Designing a minibinder against a Methanospirillum acylphosphatase

A surface that mixes greasy and charged groups poses a chemical problem: a binder must cover the former without cutting the latter off from water or a partner. This site on an acylphosphatase from Methanospirillum combined a helix bearing aliphatic and acidic side chains, largely polar strands, and a loop containing lysine and arginine.

Target sequence: MNTNKKKIVIRGSKVHEVGYRVFLLNCALKAGLSGFSASNQISPEYTQIINVCIEGDNDSIKDFEKEIRENWLVKALVDEISTHPYNKRVINIQDFIQLLYIEILNRALHF

Starting binder, 78 residues: MSEELRKFKAFMKVAEKLIERLYGLDKDDEGVTVAEKFLNYYSRFKKGENAEEIFEEMKEVIRETAEEFGIDLKDLDF

Folding the sequences together gives this model.
Amino acid sequence: MNTNKKKIVIRGSKVHEVGYRVFLLNCALKAGLSGFSASNQISPEYTQIINVCIEGDNDSIKDFEKEIRENWLVKALVDEISTHPYNKRVINIQDFIQLLYIEILNRALHF
Amino acid sequence: MSEELRKFKAFMKVAEKLIERLYGLDKDDEGVTVAEKFLNYYSRFKKGENAEEIFEEMKEVIRETAEEFGIDLKDLDF
């Protein structure tokens, strides 16, 4: 099986804390990606960034890109989505599901 | 909530920030490594392994990684 990797950078004034990483994960599962991560980044200029790393066959990657570009999260204020070749490691999608679950659980169990 | 659970959750939050900083520095491979290590700590913690040993290992990974890549521990709330 021939797999590729991409890094997708989502920039905007409001892309953090609007459920975007969960939305992206659902898109990744629907597309059939084998690798996926989404990591928030705060720039010095207060631009919100999500670094999305994906791995899968070419059709899965094409489906993912189409889904995220045609179905932007309504609550988000996105300025740009750019796609780049990628040659670094991508977290296995099942591992990322577990990491995100832990993060959500930690936030929900606030004392 | 037990004190051990509270400490574990605190270290996982620090790890989350550390991973974000690594991706922001284009140290993506290192971010994946940290993620894999902390998933393993989570698994060990759930199994009831010695919490203090897990916490010391978590602290060491955080300190060593932050120092190696010039990440200020105060930015991680560590």

Each candidate carried one or two swaps in the binder and was compared with the reference, the best design up to that point. All structures and outcomes were computed, and none was confirmed by experiment.

1. Y42R replaced a tyrosine in the binder's second helix that lay against target Q98 and I102. The predicted call was worse. Arginine kept the I102 contact and hydrogen-bonded to Q98, but a flexible, charged chain probably covered the isoleucine less well than a ring.

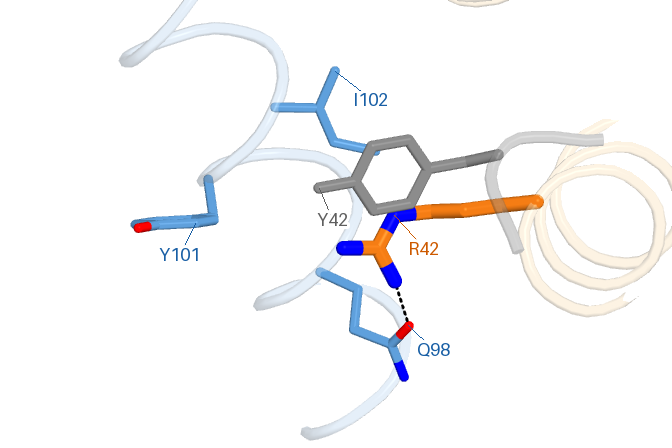
Y42R beside target Q98, Y101 and I102, with the old side chain gray, the new one orange and target residues blue. Throughout, dashed lines are the polar contacts of just the one model drawn; a bond that most other predictions lack is treated as absent in the text.

2. D28A and L39K both altered the second helix. D28 had formed a salt bridge with target K7, hydrogen-bonded to Y86 and touched K88, while L39 rested on target D95, Q98 and L99. The pair was evaluated for binding, and the prediction was strongly unfavorable. No reliable binding arrangement emerged. Burying lysine against L99 may have been costly, but neither swap was tested alone.

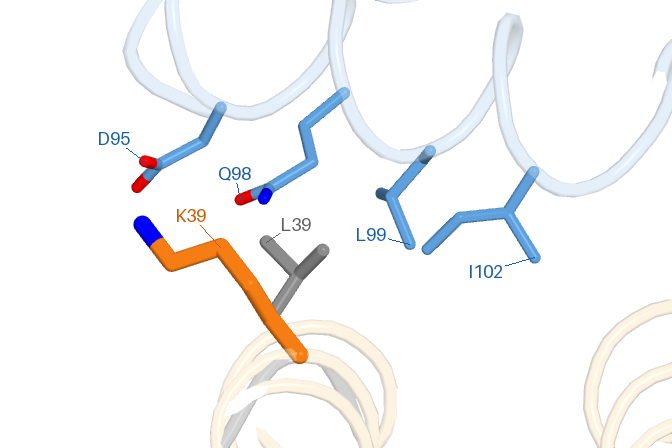
L39K overlaid on the reference pose, near target D95, Q98, L99 and I102.

3. D28G removed the side chain that had engaged target K7, Y86 and K88. For this binder, the swap was predicted to help binding. Glycine only grazed the target, but binder D26 took over the salt bridge to K7 and V32 reached target V90, while Y42 lost target Q98. The extra room may have let the neighbors settle closer. This candidate became the reference.

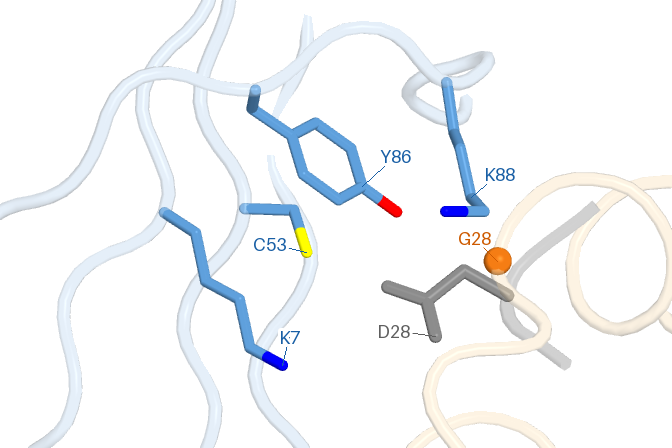
D28G with target K7, C53, Y86 and K88.

4. G28W put the largest side chain where glycine had just brushed target Y86, K88 and R89. The predicted consequence was greatly weakened binding. The binder found no dependable placement, plausibly because the indole needed more space than this corner offered.

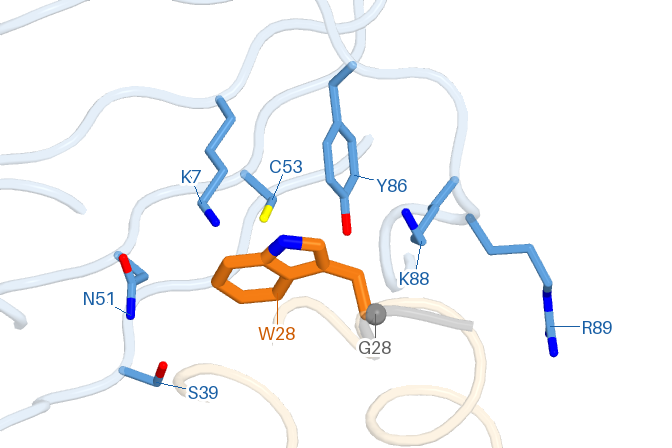
G28W superimposed on the reference pose, among target K7, N51, Y86, K88 and R89.

5. E16K reversed a charge in the first helix, where glutamate had pressed against the equally negative target E103. The computed call was no real difference. Lysine formed a salt bridge with E103 but also approached target R21 and R107, apparently trading one repulsion for another. The swap was not kept.

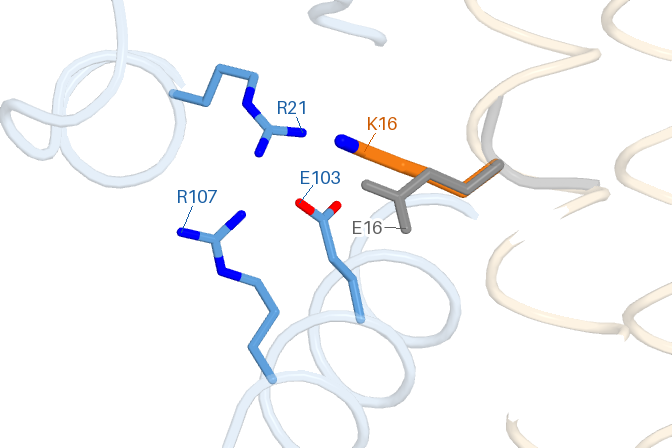
E16K near target R21, E103 and R107.

6. K13N and E16F changed successive turns of the first helix. K13 had scarcely reached target N106, and E16 lay against target E103. The predicted effect on binding was favorable. N13 hydrogen-bonded to N106, and F16 covered I102 and E103; binder K9 also gained target F111, while M12 lost target I102. The hydrogen bond, the nonpolar cover and the relief of repulsion could each have contributed, so neither swap earned sole credit. Both entered the reference.

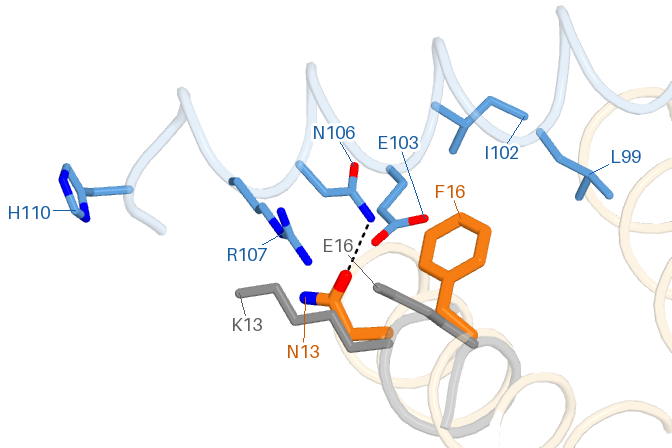
E16F and K13N facing target L99, I102, E103 and N106.

7. M12K and E36R introduced positive side chains into the first and second helices. M12 had lightly touched target I102 and N106, while E36 formed a salt bridge with target R89 and lay near D95. Together they were predicted to hinder binding severely. No convincing complex formed in the model. Arginine facing R89 would turn attraction into repulsion, although lysine beside I102 might also have been responsible.

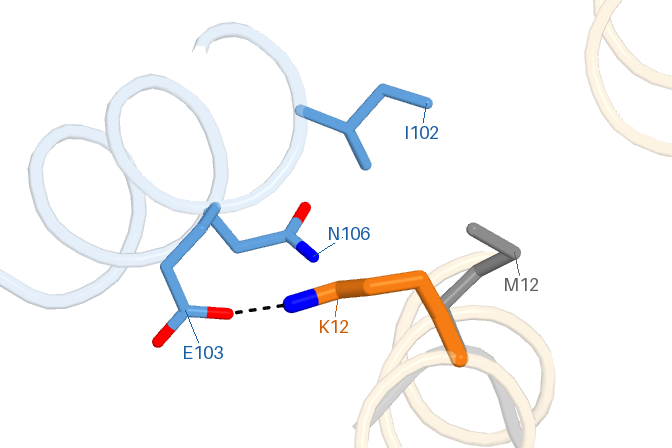
M12K next to target I102, E103 and N106.

8. V32I enlarged a second-helix residue lying on target R89, V90 and I91, and L39A shortened the leucine on target D95, Q98 and L99. The expected consequence was much weaker binding. I32 kept the same partners, whereas A39 barely reached L99 and I102, and binder E36 lost its salt bridge to target R89. Lost leucine packing seemed the likelier cause, though the swaps were not separated.

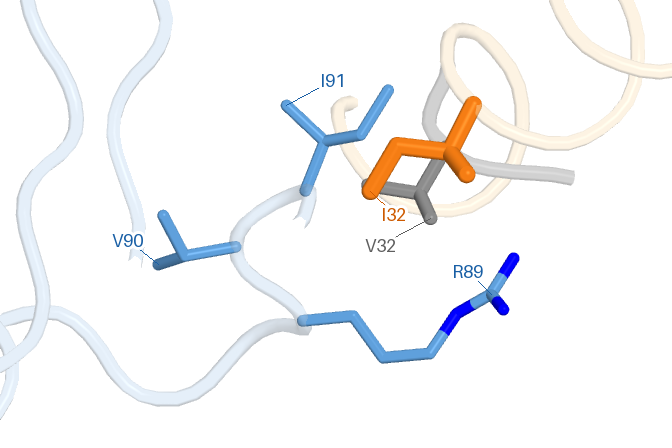
V32I against target R89, V90 and I91.

9. Y42H offered a smaller ring in place of the tyrosine on target I102. The predicted call was little change. Histidine retained that contact, although binder M1 and K9 lost target F111. Read alongside Y42R, this suggested that a flat ring mattered more than the tyrosine hydroxyl. The reference kept Y42.

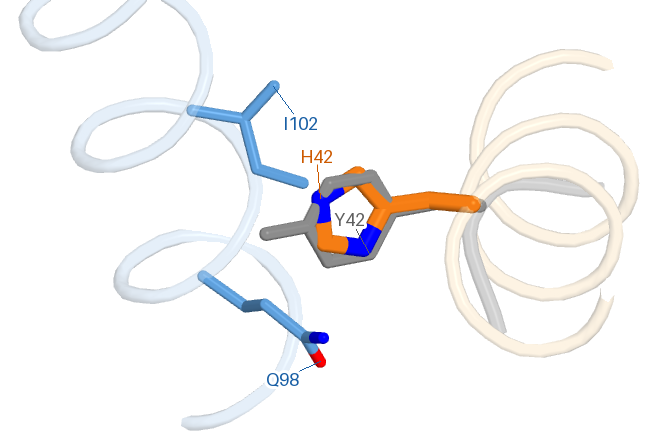
Y42H beside target Q98 and I102.

10. E20D shortened a first-helix acid that touched target N40. Its modelled effect on binding was neutral. Aspartate only skimmed target S39 and N40, implying that the original contact contributed little. E20 stayed.

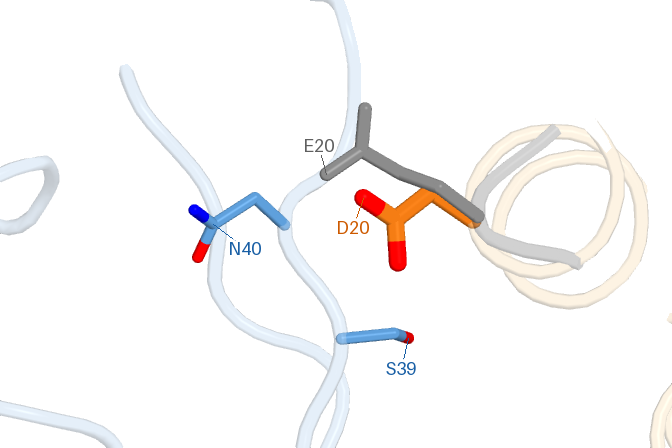
E20D near target S39 and N40.

11. G24A added a methyl group in the first helix, where glycine had made glancing contact with target Q41 and N51. For this binder, it was predicted to be binding-neutral. Alanine settled against Q41, but so small a contact with a polar residue probably offered little. G24 was retained.

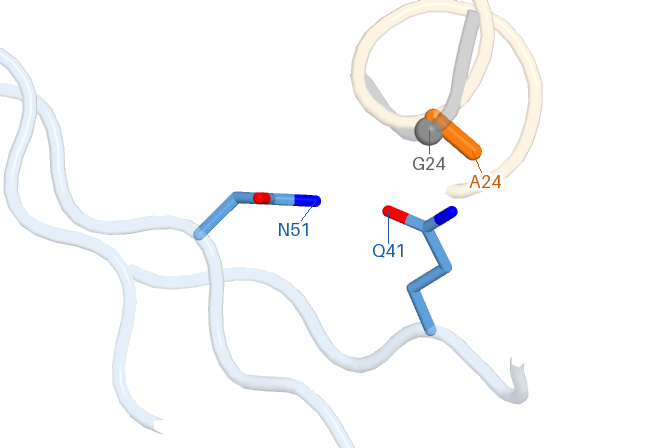
G24A with target Q41 and N51.

12. K9A truncated a first-helix lysine that lay along target N106 and F111. The computed consequence was sharply weakened binding. Alanine lost F111 and hardly touched N106. Binder M1 also lost F111 and D26 lost its salt bridge to target K7, despite new contacts from binder M12 and E20. The long lysine chain may have steadied the whole arrangement, since F111 contacts had been lost with Y42H at little cost. K9 remained.

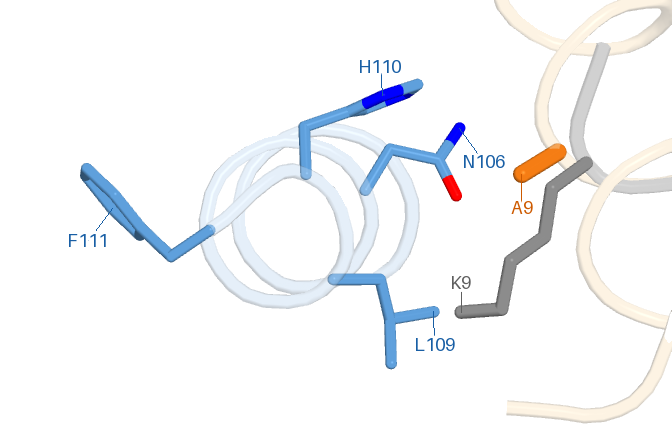
K9A facing target N106, L109 and F111.

13. G28W was tried again, now alongside N13 and F16, at the glycine bordering target Y86, K88 and R89. The predicted call was far worse. This time tryptophan found a place against target N51, C53, Y86 and K88, but binder Y23 lost C53, V32 lost V90 and K9 lost F111. The ring seemingly made its contacts by displacing better ones.

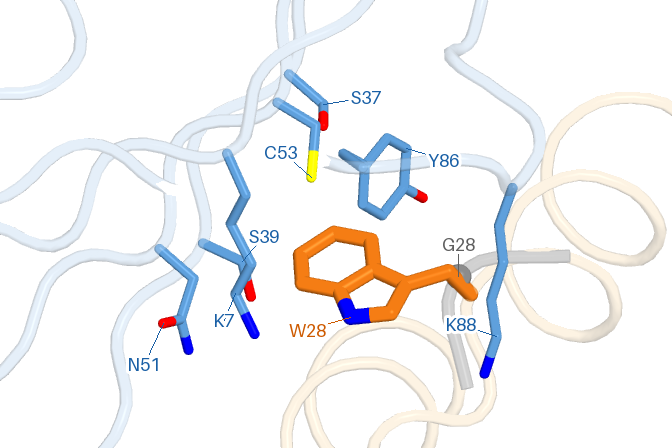
G28W among target N51, C53, Y86 and K88.

14. F16W enlarged the ring covering target I102 and E103. The prediction for binding was unfavorable. Tryptophan reached target F96 and L99 and hydrogen-bonded to E103, and binder E20 gained a salt bridge to target R21. However, the ring left I102, and binder N13 lost its hydrogen bond to target N106. The added bulk probably shifted the helix out of its better fit, so F16 stayed.

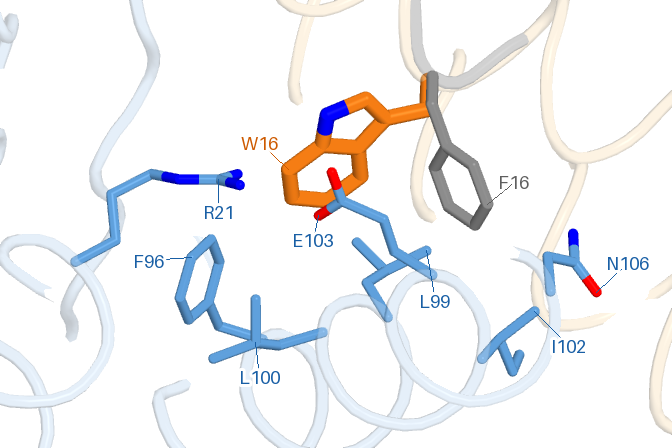
F16W with target F96, L99, I102, E103 and N106.

15. L5Y and Y23H both lay in the first helix. L5 had grazed target F111, and Y23 rested on target S39 and C53. The pair was predicted to leave binding about the same. Y5 found no lasting partner, and H23 kept S39 but lost C53. A smaller ring appeared tolerable, although offsetting effects could not be excluded. Neither swap was adopted.

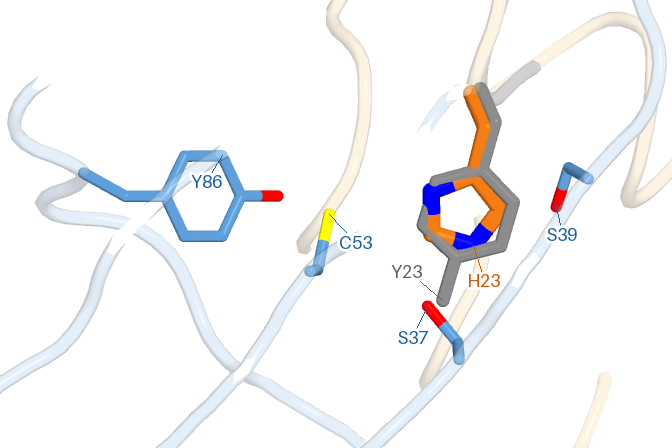
Y23H near target S37, S39, C53 and Y86.

16. D29G removed a second-helix aspartate that touched target K88 and hydrogen-bonded to the backbone of R89. The predicted consequence was a large loss of binding. The model could not place the binder with confidence. The aspartate probably anchored this basic loop, and a second consecutive glycine may also have loosened the binder's helix.

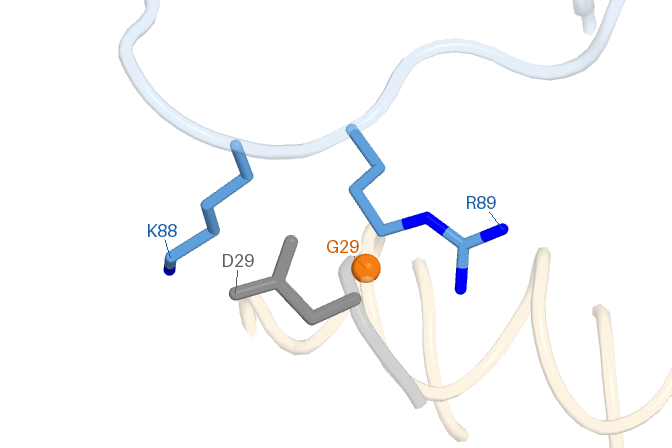
D29G laid onto the reference pose, beside target K88 and R89.

17. L5N and R6K altered the start of the first helix, where L5 brushed target F111 and R6 lay against it. The computed call was no appreciable difference. Neither new residue held a steady contact, and binder K9 exchanged F111 for hydrogen bonds to the backbone of target N106 and L109. This edge seemed adaptable, and the reference was unchanged.

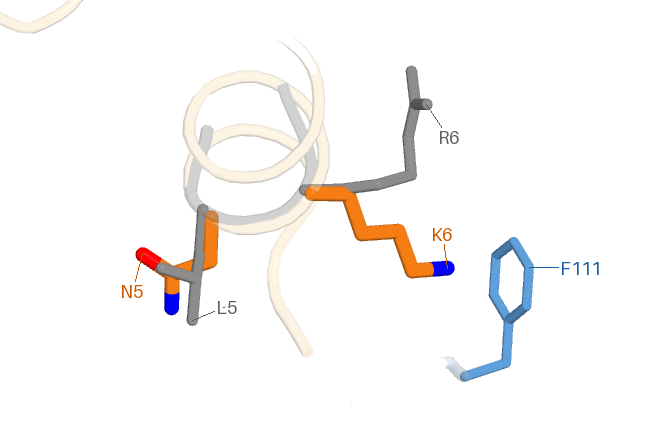
R6K and L5N near target F111.

18. Y23M replaced the ring on target S39 and C53, while L39D put an acid where leucine met target D95, Q98 and L99. The predicted effect was strongly unfavorable. No trustworthy pose was found. Aspartate would remove nonpolar packing and could repel D95, though the methionine's share remained unknown.

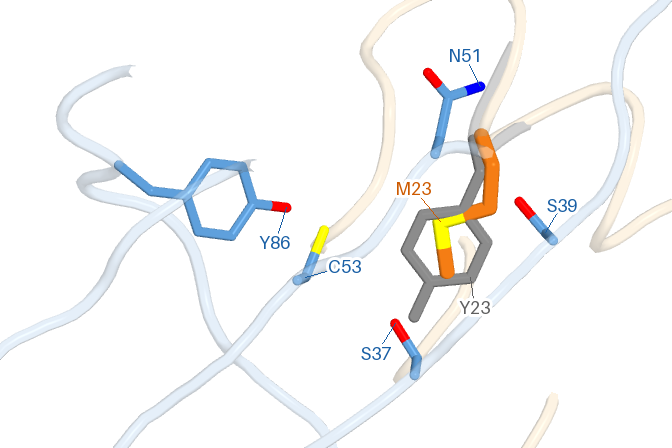
Y23M overlaid on the reference pose, near target S37, S39, C53 and Y86.

The best design overall was candidate 6, carrying D28G, K13N and E16F. It had a confidently modelled interface and was predicted to bind far better than the start.

Final sequence: MSEELRKFKAFMNVAFKLIERLYGLDKGDEGVTVAEKFLNYYSRFKKGENAEEIFEEMKEVIRETAEEFGIDLKDLDF

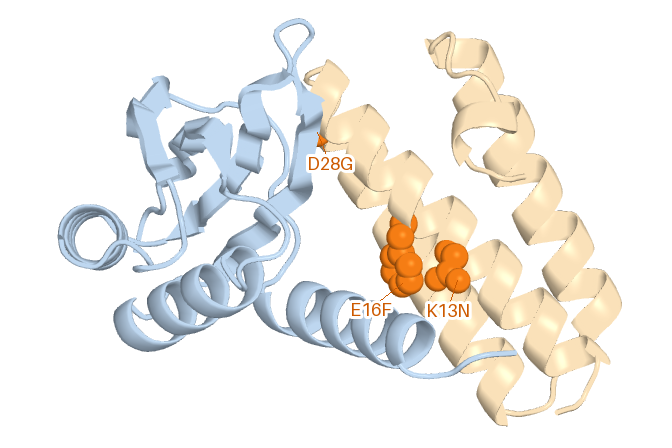
The final complex, with the target pale blue, the binder pale orange and side chains that differ from the start as orange spheres.

Along the target helix, the predictions favored leucine at binder position 39 against L99, a ring at 42 on I102, and phenylalanine at 16 together with asparagine at 13 to meet I102, E103 and N106. They also favored the long side chain of K9 beside target N106 and F111.

At the target's K88–R89 loop, they favored glycine at binder position 28 and aspartate at 29, with binder D26 pairing with target K7 and K88, V32 providing nonpolar packing, and T33 and E36 engaging target R89. Binder positions 5, 6, 20, 23 and 24 tolerated some change without predicted gain.

The predictions argued against tryptophan at 16 or 28, arginine at 42, and stripping the side chains from 9 or 29. Shrinking or charging L39, or making 12 and 36 positive, also looked risky, although that evidence came only from paired swaps.